The target is a Sen15 domain-containing protein (a tRNA-splicing endonuclease subunit) from Saccharomycetaceae.

Target sequence: MPIDGDAGSIVTLVRNNLAHYQLWADVVISDRTMAWRDQTLCLITGRPTQKLSHDDEDEIATEYVLPVEMSQYKGGYVTLECLDKVFDQLCPTTAKRLTLAIVNDDGTVAFYFVYKGLHKPKRN

Starting nanobody, numbered sequentially along the chain: QVQLVESGGGLVQAGGSLRLSCAASGRTFSLNSMGWFRRAPGKEREFVATILLDPGLNFYTDSVKGRFTISRDHAKNTVSLQMNSLRPEDTAVYYCAALRADGHRFYDTDYDYWGQGTRVTVSA

The predicted pose of the binder on its target:
């Protein structure tokens, strides 16, 4: 199939990585979007084949993935304000984290958790 | 265990620069990230910057982005915070923190190890 141009190319790359390399179930490019500076952001959702962290619950939960180019990341495009808005506008209120999918110049993808600002009751 | 020792604090005029350093010792191979937090007089400790020790990806709180740079010294377990264009509102005790869990975390209660703090005072 012909490849469309610019704004969706890393989203499609990450969707394909999750579906075909990581073998996640129910991988979907969400139709919910958010404007941020000069671009439109959207998330990819899906269910991994196993827990991503040993601290996770036994049942596999839906993960929320934000694709980002490495150059955007290093250039400061993804700020704390950006992340707050992504959580508020693109995630359910119960989501406690999202996954940054950082696309390198050679097309490889690295994944990093970003946790929502959680106030822990351990402050004594 | 891990011990963190900060250095480089001091008094500087607005518009000036300081470089903070944090040396980690002990079981440092278990660390995935290090970061800087600060506590201004009468305020809660707040996130400043974090870096994943491998491969060096970082985040900043929005008020310091473009002015502060967190970096890792390859040859040693040292993380630095270069602070440029300092403002009086940057006055605080700056703390180095380290985390064994993966992923970016932005609350002080998420971090496992802490330094003693180093004072930065920015005069008008």
């Amino acid at each position: 199939m012909p490849i469309d141009g610019d704004a969706g190319s890393i989203v499609t790359l990450v969707r394909n990585n999750l579906a075909h390399y990581q073998l996640w179930a129910d991988v979907v490019i969400s139709d919910r979007t958010m404007a941020w500076r000069d671009q439109t952001l959207c998330l990819i959702t899906g269910r991994p084949t196993q827990k991503l962290s040993h601290d996770d619950e036994d049942e596999i939960a839906t993960e929320y993935v934000l694709p980002v180019e490495m150059s955007q990341y290093k250039g400061g495009y993804v700020t704390l304000e950006c992340l707050d808005k992504v959580f508020d506008q693109l995630c359910p209120t119960t989501a406690k984290r999202l996954t940054l999918a950082i696309v390198n110049d050679d097309g490889t993808v690295a994944f990093y958790f970003v946790y929502k600002g959680l106030h822990k009751p351990k402050r004594n | 265990q891990v011990q963190l020792v900060e250095s480089g604090g001091g008094l500087v005029q607005a518009g000036g620069s300081l470089r903070l350093s944090c040396a980690a010792s002990g079981r440092t191979f278990s660390l995935n990230s290090m970061g800087w937090f600060r506590r201004a007089p009468g305020k809660e400790r707040e996130f400043v910057a974090t870096i994943l020790l491998d491969p060096g990806l970082n985040f900043y709180t929005d008020s310091v982005k473009g002015r502060f740079t967190i970096s890792r010294d390859h040859a040693k377990n040292t993380v630095s915070l270069q602070m440029n264009s300092l403002r009086p509102e940057d006055t605080a005790v700056y703390y180095c923190a380290a985390l064994r869990a993966d992923g970016h975390r932005f609350y002080d209660t998420d971090y496992d190890y802490w330094g003693q703090g180093t004072r930065v005072t920015v005069s008008a």

Every structure and every effect on binding described here is computed, not measured.

The first variant is Leu57Ile + Phe106Val + Thr109Asn, and it is predicted to be a far looser binder than the starting nanobody. In the binder's CDR2, Leu57 lies against target Tyr73, Ile102 and Tyr112. In CDR3, Phe106 covers target Leu80, Leu83 and Val114, while Thr109 only grazes Leu118. The variant cannot be placed reliably on the target. Two hydrophobic contacts are reshaped at once, which may explain the loss, but no single swap can be blamed. The start remains the working design.

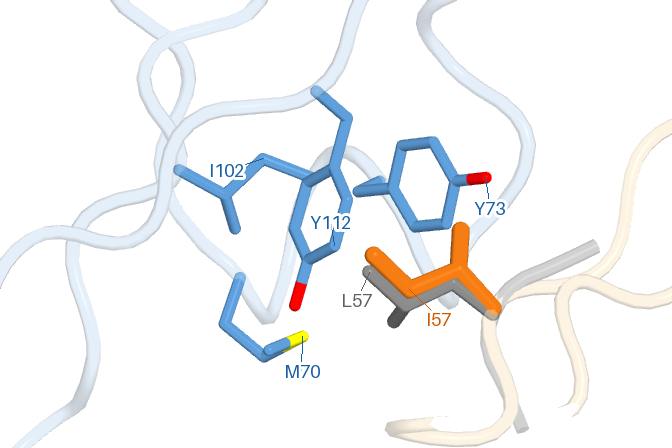
Leu57Ile overlaid on the starting pose, with the old side chain gray, the new one orange, and target Met70, Tyr73, Ile102 and Tyr112 blue. Throughout, dashed lines are the polar contacts of just the one model drawn; the text counts only contacts that most of the models share.

Binding after Arg105Ile is predicted to be far weaker. Arg105, in CDR3, rests against Tyr115 on a target strand, and with isoleucine there is no dependable model of the complex. Arginine can lay its long chain and flat guanidinium along an aromatic ring, which a short, branched side chain probably cannot imitate.

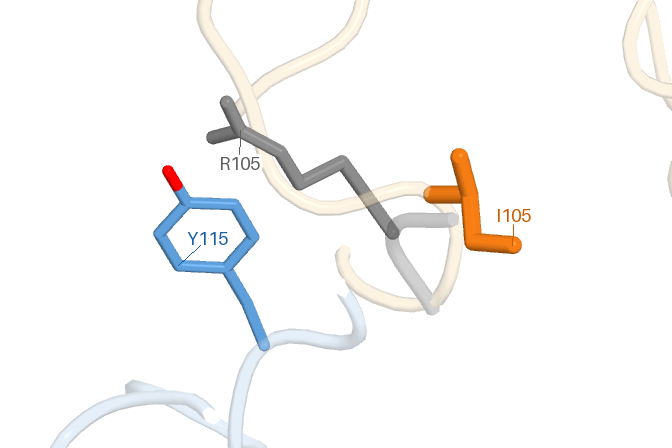
Arg105Ile beside target Tyr115, superimposed on the working design's pose.

Assessed against the target, the Arg105Val variant is expected to bind far less strongly than the working design. It too has no well-defined binding mode. Valine is shorter still than isoleucine, so it presumably has even less with which to replace arginine's contact with target Tyr115.

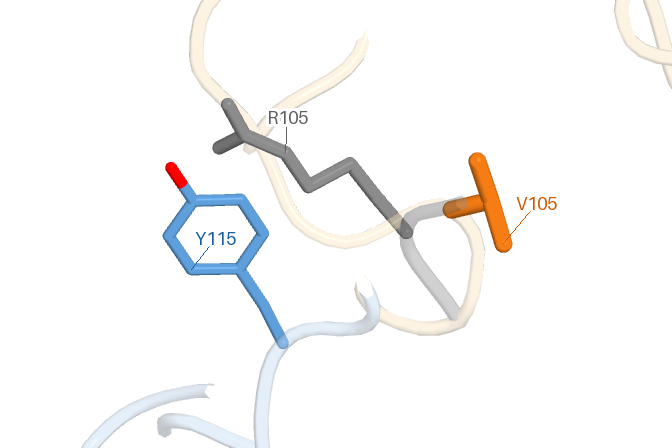
Arg105Val and target Tyr115, shown in the working design's pose.

With Arg105Tyr under evaluation, the prediction is a much looser binder. An aromatic ring could in principle stack on target Tyr115 where the arginine lay, but no trustworthy arrangement emerges. A large, flat side chain is apparently not enough here.

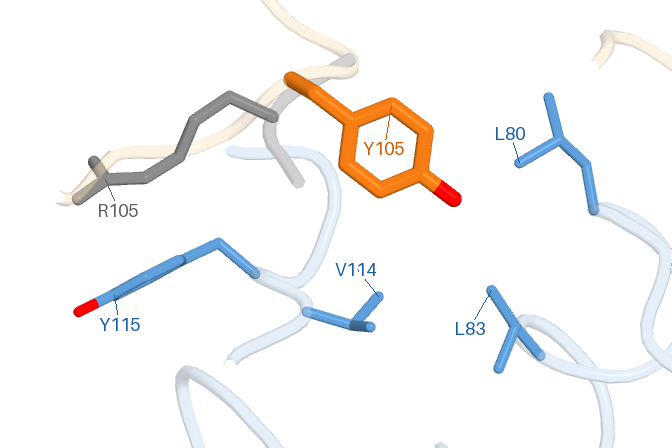
Arg105Tyr overlaid on the working design, with target Leu80, Leu83, Val114 and Tyr115.

Computed binding after Arg105His is far weaker. Histidine is polar, but it is shorter than arginine and mostly neutral, and the variant's position on the target is uncertain. Since aliphatic and aromatic replacements both fail, I infer that arginine's reach, its charge or both matter beside target Tyr115.

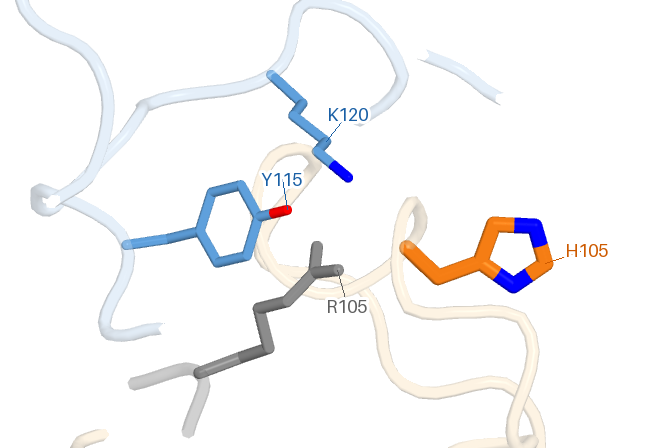
Arg105His laid onto the working design's pose near target Tyr115 and Lys120.

The Leu57Phe + Asp102Pro + Arg105Tyr variant is modelled as binding far less strongly than the working design. The original residues touch the target at the Tyr73, Ile102 and Tyr112 patch, at Phe113 and at Tyr115, respectively, and their replacements cannot be located with confidence. Arg105Tyr is very damaging alone, so this says little about the other two swaps.

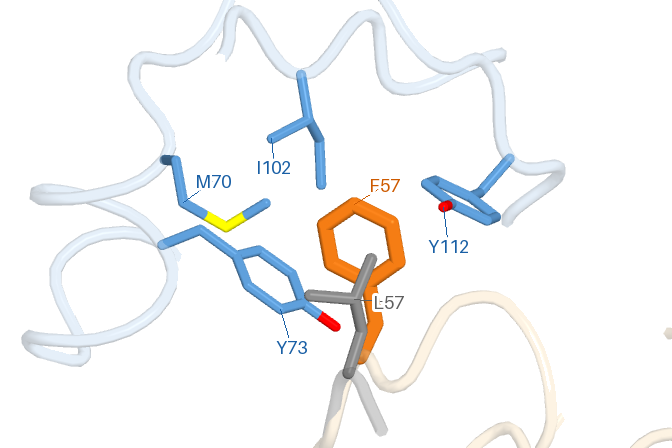
Leu57Phe superimposed on the working design among target Met70, Tyr73, Ile102 and Tyr112.

Next it is Phe106Tyr that is evaluated, and the resulting nanobody is predicted to be a far looser binder. The swap adds only a hydroxyl to the ring that sits on target Leu80, Leu83 and Val114, yet the complex is no longer well defined. Perhaps the rigid ring holds that hydroxyl where it has neither room nor a hydrogen-bonding partner, though there are no reliable new contacts to confirm it.

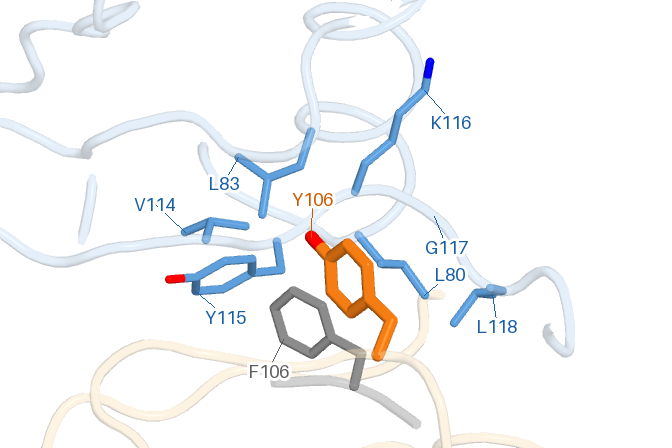
Phe106Tyr with target Leu80, Leu83 and the stretch from Val114 to Leu118.

Binding after Phe59Tyr + Arg105Gln + Tyr107Asn is expected to be much weaker. Phe59 of CDR2 sits among target Val78, Leu83, Leu100 and Val114, while in CDR3 Arg105 meets target Tyr115 and Tyr107 lies over Gly117. The variant finds no convincing placement. A hydroxyl in a greasy pocket, the missing arginine and the lost ring at 107 could each contribute.

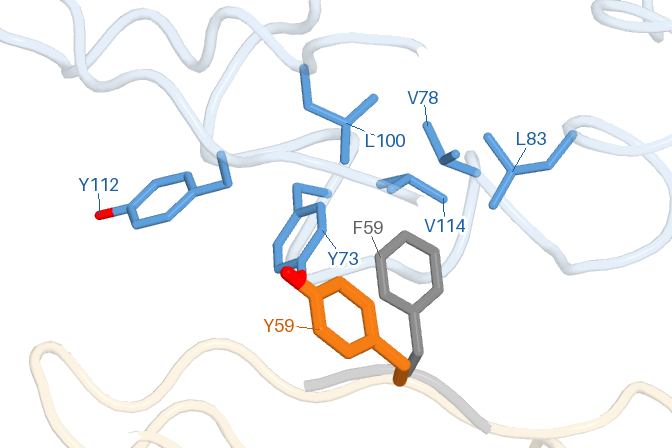
Phe59Tyr in the working design's pose, surrounded by target Tyr73, Val78, Leu83, Leu100, Tyr112 and Val114.

The His104Ile variant is predicted to bind more strongly than the working design. This CDR3 residue pairs its backbone with those of target Phe113 and Tyr115, like a neighbouring strand in a sheet, and puts its side chain on Val114. Isoleucine keeps all of that. Elsewhere, binder Phe59, Lys65 and Asp102 lose their packing against target Val78, Thr79 and Phe113, respectively, so the contacts alone do not explain the gain. A hydrophobic side chain that favors strand geometry plausibly suits this spot better than histidine. His104Ile enters the working design.

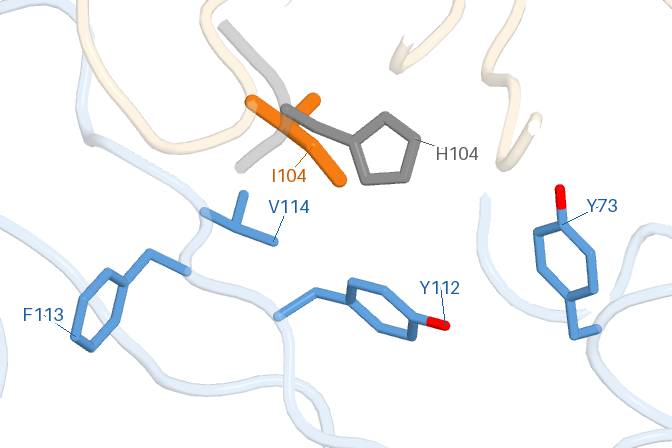
His104Ile against target Tyr73, Tyr112, Phe113 and Val114.

Leu57Ile + Gly103Ile + Arg105Tyr gives what is computed to be a far looser binder than the new working design. Leu57 normally rests on the target patch around Ile102, and Gly103 of CDR3 just brushes target Phe113 and Tyr115. No reliable complex shows what the isoleucines do. Losing Arg105 from target Tyr115 could be explanation enough, given the earlier result for that swap alone.

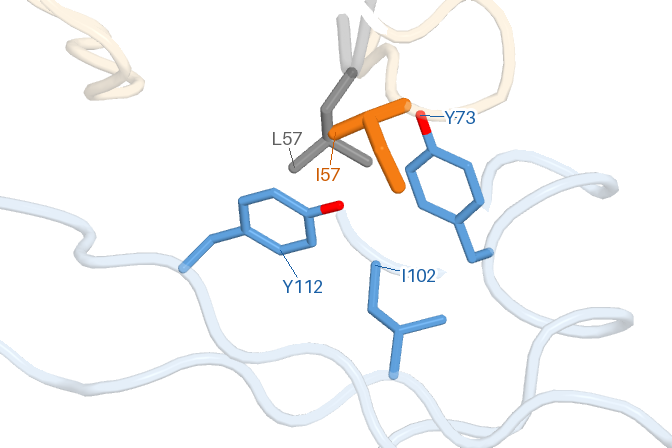
Leu57Ile beside target Tyr73, Ile102 and Tyr112.

Predicted binding after Asn58Gly is stronger. Asn58, in CDR2, hydrogen-bonds to target Tyr73 through both backbone and side chain, and glycine keeps only the backbone bond. The gains come next door: binder Phe59 recovers target Val78, framework Tyr60 pairs its backbone with that of target Leu80, and Thr61 hydrogen-bonds to target Glu81. Against that, Phe59 leaves target Leu83 and Phe106 leaves Val114. My reading is that removing the asparagine lets this segment settle against the start of the target helix. The swap is carried forward.

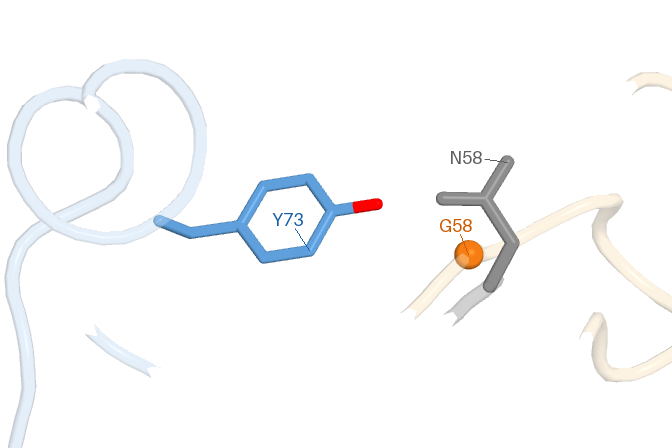
Asn58Gly next to target Tyr73.

When Asp54Gly + Gly58Pro + Phe59Leu is assessed, the variant is predicted to bind more strongly than the working design. All three swaps are in CDR2. Position 54 has no persistent contact before or after. Pro58 retains the backbone bond to target Tyr73 and may stiffen the loop. At 59, the phenylalanine now touches target Tyr73, Val78 and Leu100, whereas leucine shifts to Val78, Thr79 and Leu83, toward the helix. That could be a better fit, but the credit cannot be divided, and all three swaps join the working design.

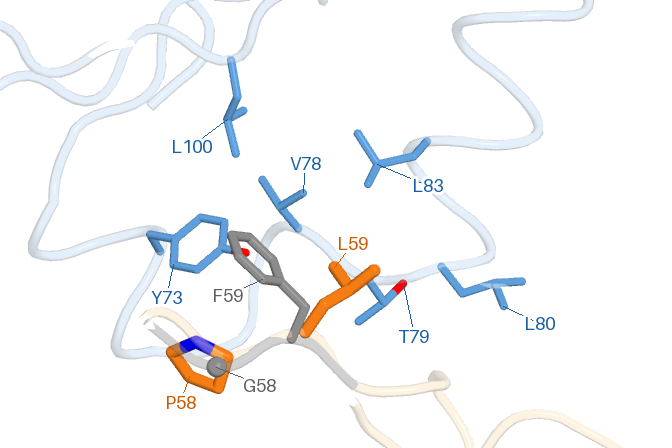
Phe59Leu and Gly58Pro with target Tyr73, Val78, Thr79, Leu80, Leu83 and Leu100.

Leu59Phe + Ile104Val + Asp110Ser yields a much looser binder in the prediction. The restored phenylalanine trades target Val78, Thr79 and Leu83 for Tyr73 and Leu100. Val104 keeps the strand pairing and the contact with target Val114, though with less hydrophobic surface, and Ser110 gives up the aspartate's faint touch on target Gly117 and Leu118. Binder Phe106 regains Val114, but Tyr107 loses a hydrogen bond it has been making to target Asp84. Any of the three swaps may contribute, and none is kept.

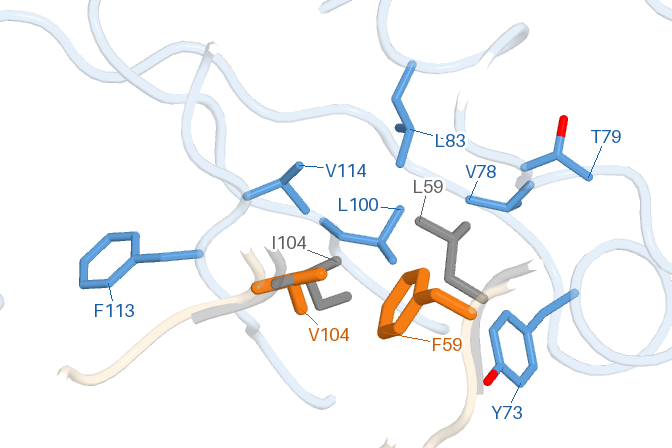
Ile104Val and Leu59Phe with target Tyr73, Val78, Thr79, Leu83, Leu100, Phe113 and Val114.

Modelled binding after Leu59Ile + Asp102Gly + Asp108Gly is far weaker. Ile59 holds target Thr79 and picks up Tyr73 but lets go of Val78 and Leu83. Binder Asp62 also stops packing against Thr79, while Phe106 picks up Val114. The two CDR3 aspartates have little or no contact to lose, although glycines there could make the loop floppier. Either that or the altered branching at 59 might account for the drop.

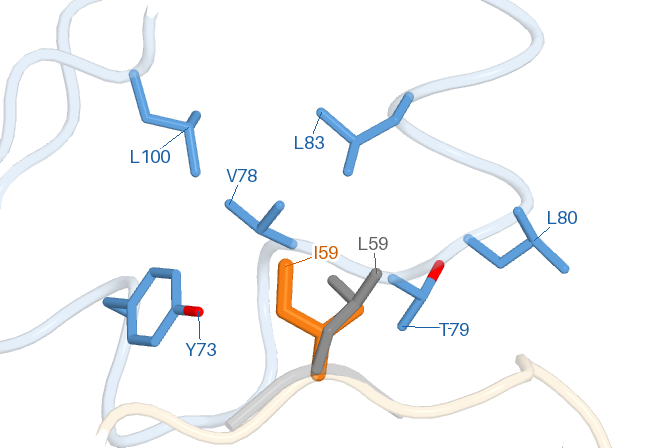
Leu59Ile among target Tyr73, Val78, Thr79, Leu80, Leu83 and Leu100.

The Pro58Thr + Phe106Leu + Thr109Asp variant is expected to bind about as strongly as the working design. Thr58 preserves the backbone bond to target Tyr73. Leu106 covers target Leu80 and Leu83, as the phenylalanine does, and adds Val114. Asp109 hydrogen-bonds to and leans on target His119, which the threonine hardly reaches. The added contacts bring no net benefit, whether because each swap is neutral or because their effects cancel, and the working design is unchanged.

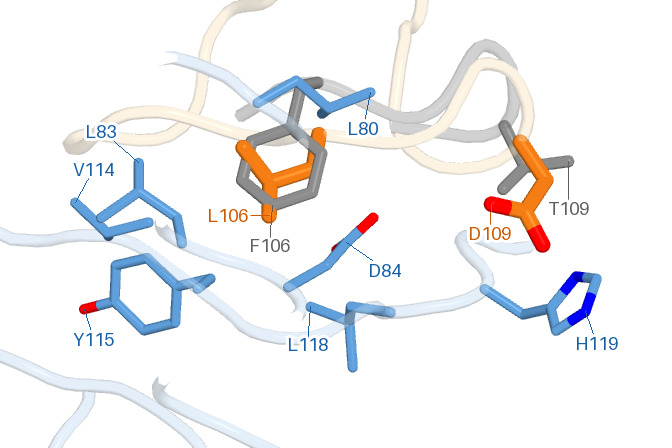
Phe106Leu and Thr109Asp with target Leu80, Leu83, Asp84, Val114, Tyr115, Leu118 and His119.

Evaluated alone, Phe106Arg is predicted to give about as tight a binder as the working design. Arginine keeps the contact with target Leu80, exchanges Leu83 for Phe87, forms a salt bridge with Asp84 and hydrogen-bonds to the backbone of Lys116. Binder Thr61 and Asp62 also rearrange their contacts around target Leu80 and Glu81. A flexible chain can apparently cover some hydrophobic surface and still deliver its polar tip to partners, as the rigid tyrosine tried in the starting design perhaps could not. With no clear gain, Phe106 stays.

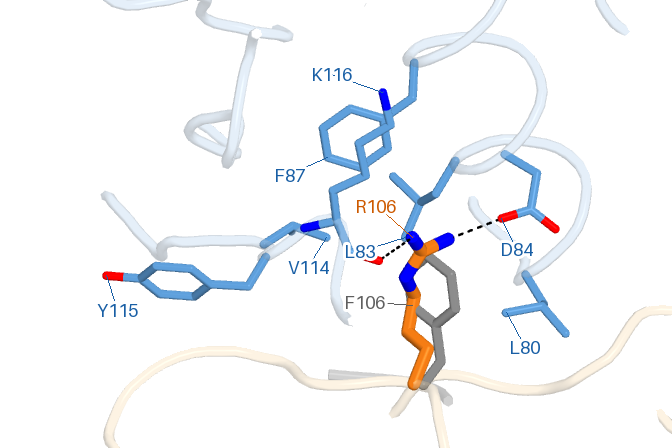
Phe106Arg with target Leu80, Leu83, Asp84, Phe87, Val114, Tyr115 and Lys116.

Binding after Pro58Ala + Leu59Phe + Asp102Pro is computed to be weaker. Ala58 keeps the backbone bond to target Tyr73, Pro102 remains at the fringe near Tyr115, and binder Thr109 gains a contact with target Pro121. Phe59 again turns toward target Tyr73 and Leu100, keeping Val78 but abandoning Thr79 and Leu83. That recurring pattern suggests a preference for leucine, although the proline changes could also matter.

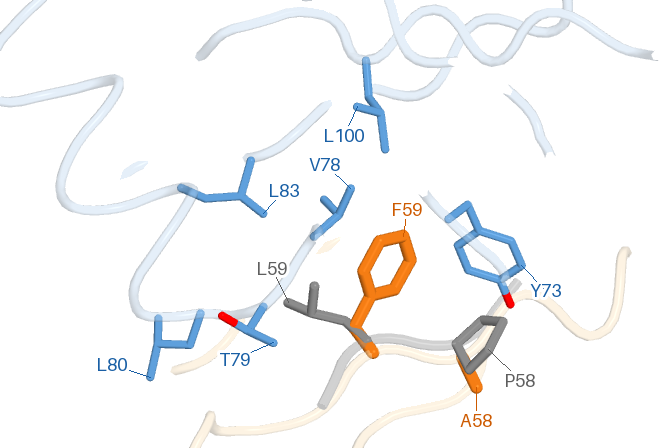
Leu59Phe and Pro58Ala near target Tyr73, Val78, Thr79, Leu80, Leu83 and Leu100.

The Ile104Glu variant is predicted to bind far less strongly than the working design. Where isoleucine pairs with the target strand and rests on Val114, glutamate leaves no credible complex. Its backbone could in principle make the same hydrogen bonds, so the likely trouble is the cost of pressing a carboxylate onto a hydrophobic surface. Ile104 is retained.

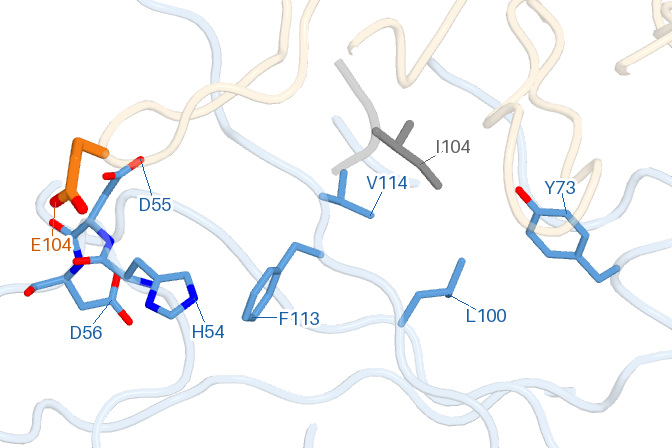
Ile104Glu overlaid on the working design's pose, with target residues including Tyr73, Leu100, Phe113 and Val114.

The best design overall carries Asp54Gly + Asn58Pro + Phe59Leu + His104Ile. It is predicted to bind far better than the start, and its interface is modelled with confidence.

Final sequence: QVQLVESGGGLVQAGGSLRLSCAASGRTFSLNSMGWFRRAPGKEREFVATILLGPGLPLYTDSVKGRFTISRDHAKNTVSLQMNSLRPEDTAVYYCAALRADGIRFYDTDYDYWGQGTRVTVSA

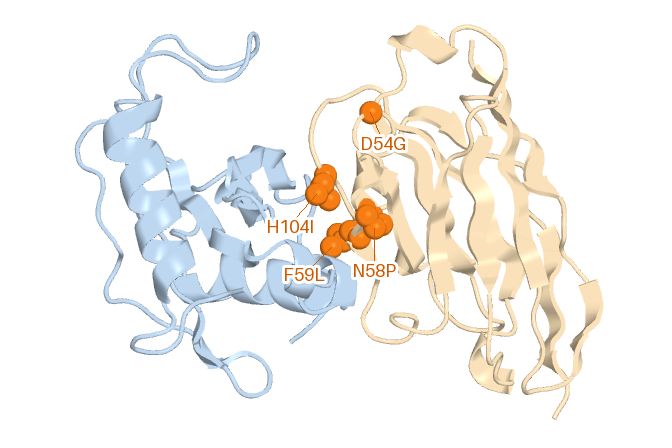
The whole final complex, with the target pale blue, the binder pale orange and the side chains that differ from the start as orange spheres.

The predictions favor a binder that pairs with the target strand from Phe113 to Tyr115 and covers the hydrophobic surface beside it. Binder position 104 supplies the backbone pairing and does best with isoleucine, less well with histidine and very poorly with glutamate. Position 105 wants arginine against target Tyr115, and isoleucine, valine, tyrosine and histidine are all to be avoided. Position 106 needs to cover target Leu80: phenylalanine serves, as does an arginine that reaches Asp84, and leucine is tolerated alongside other swaps, but tyrosine is very costly in the starting design. Tyr107, bonded to target Asp84, seems worth keeping, though it is never changed alone.

In CDR2, the favored designs keep Leu57 on target Tyr73, Ile102 and Tyr112, and put Leu59 on Val78, Thr79 and Leu83. Variants with aromatic residues or isoleucine at either position fare worse, always in the company of other swaps. Position 58 holds target Tyr73 through its backbone, so it does not need asparagine's side chain; glycine improves on it, and the best design has proline. Just beyond, framework residues Tyr60 to Asp62 hydrogen-bond to the start of the target helix. Preserving this close fit of backbone and hydrophobic side chains appears to matter more for predicted binding than adding polar contacts at the rim.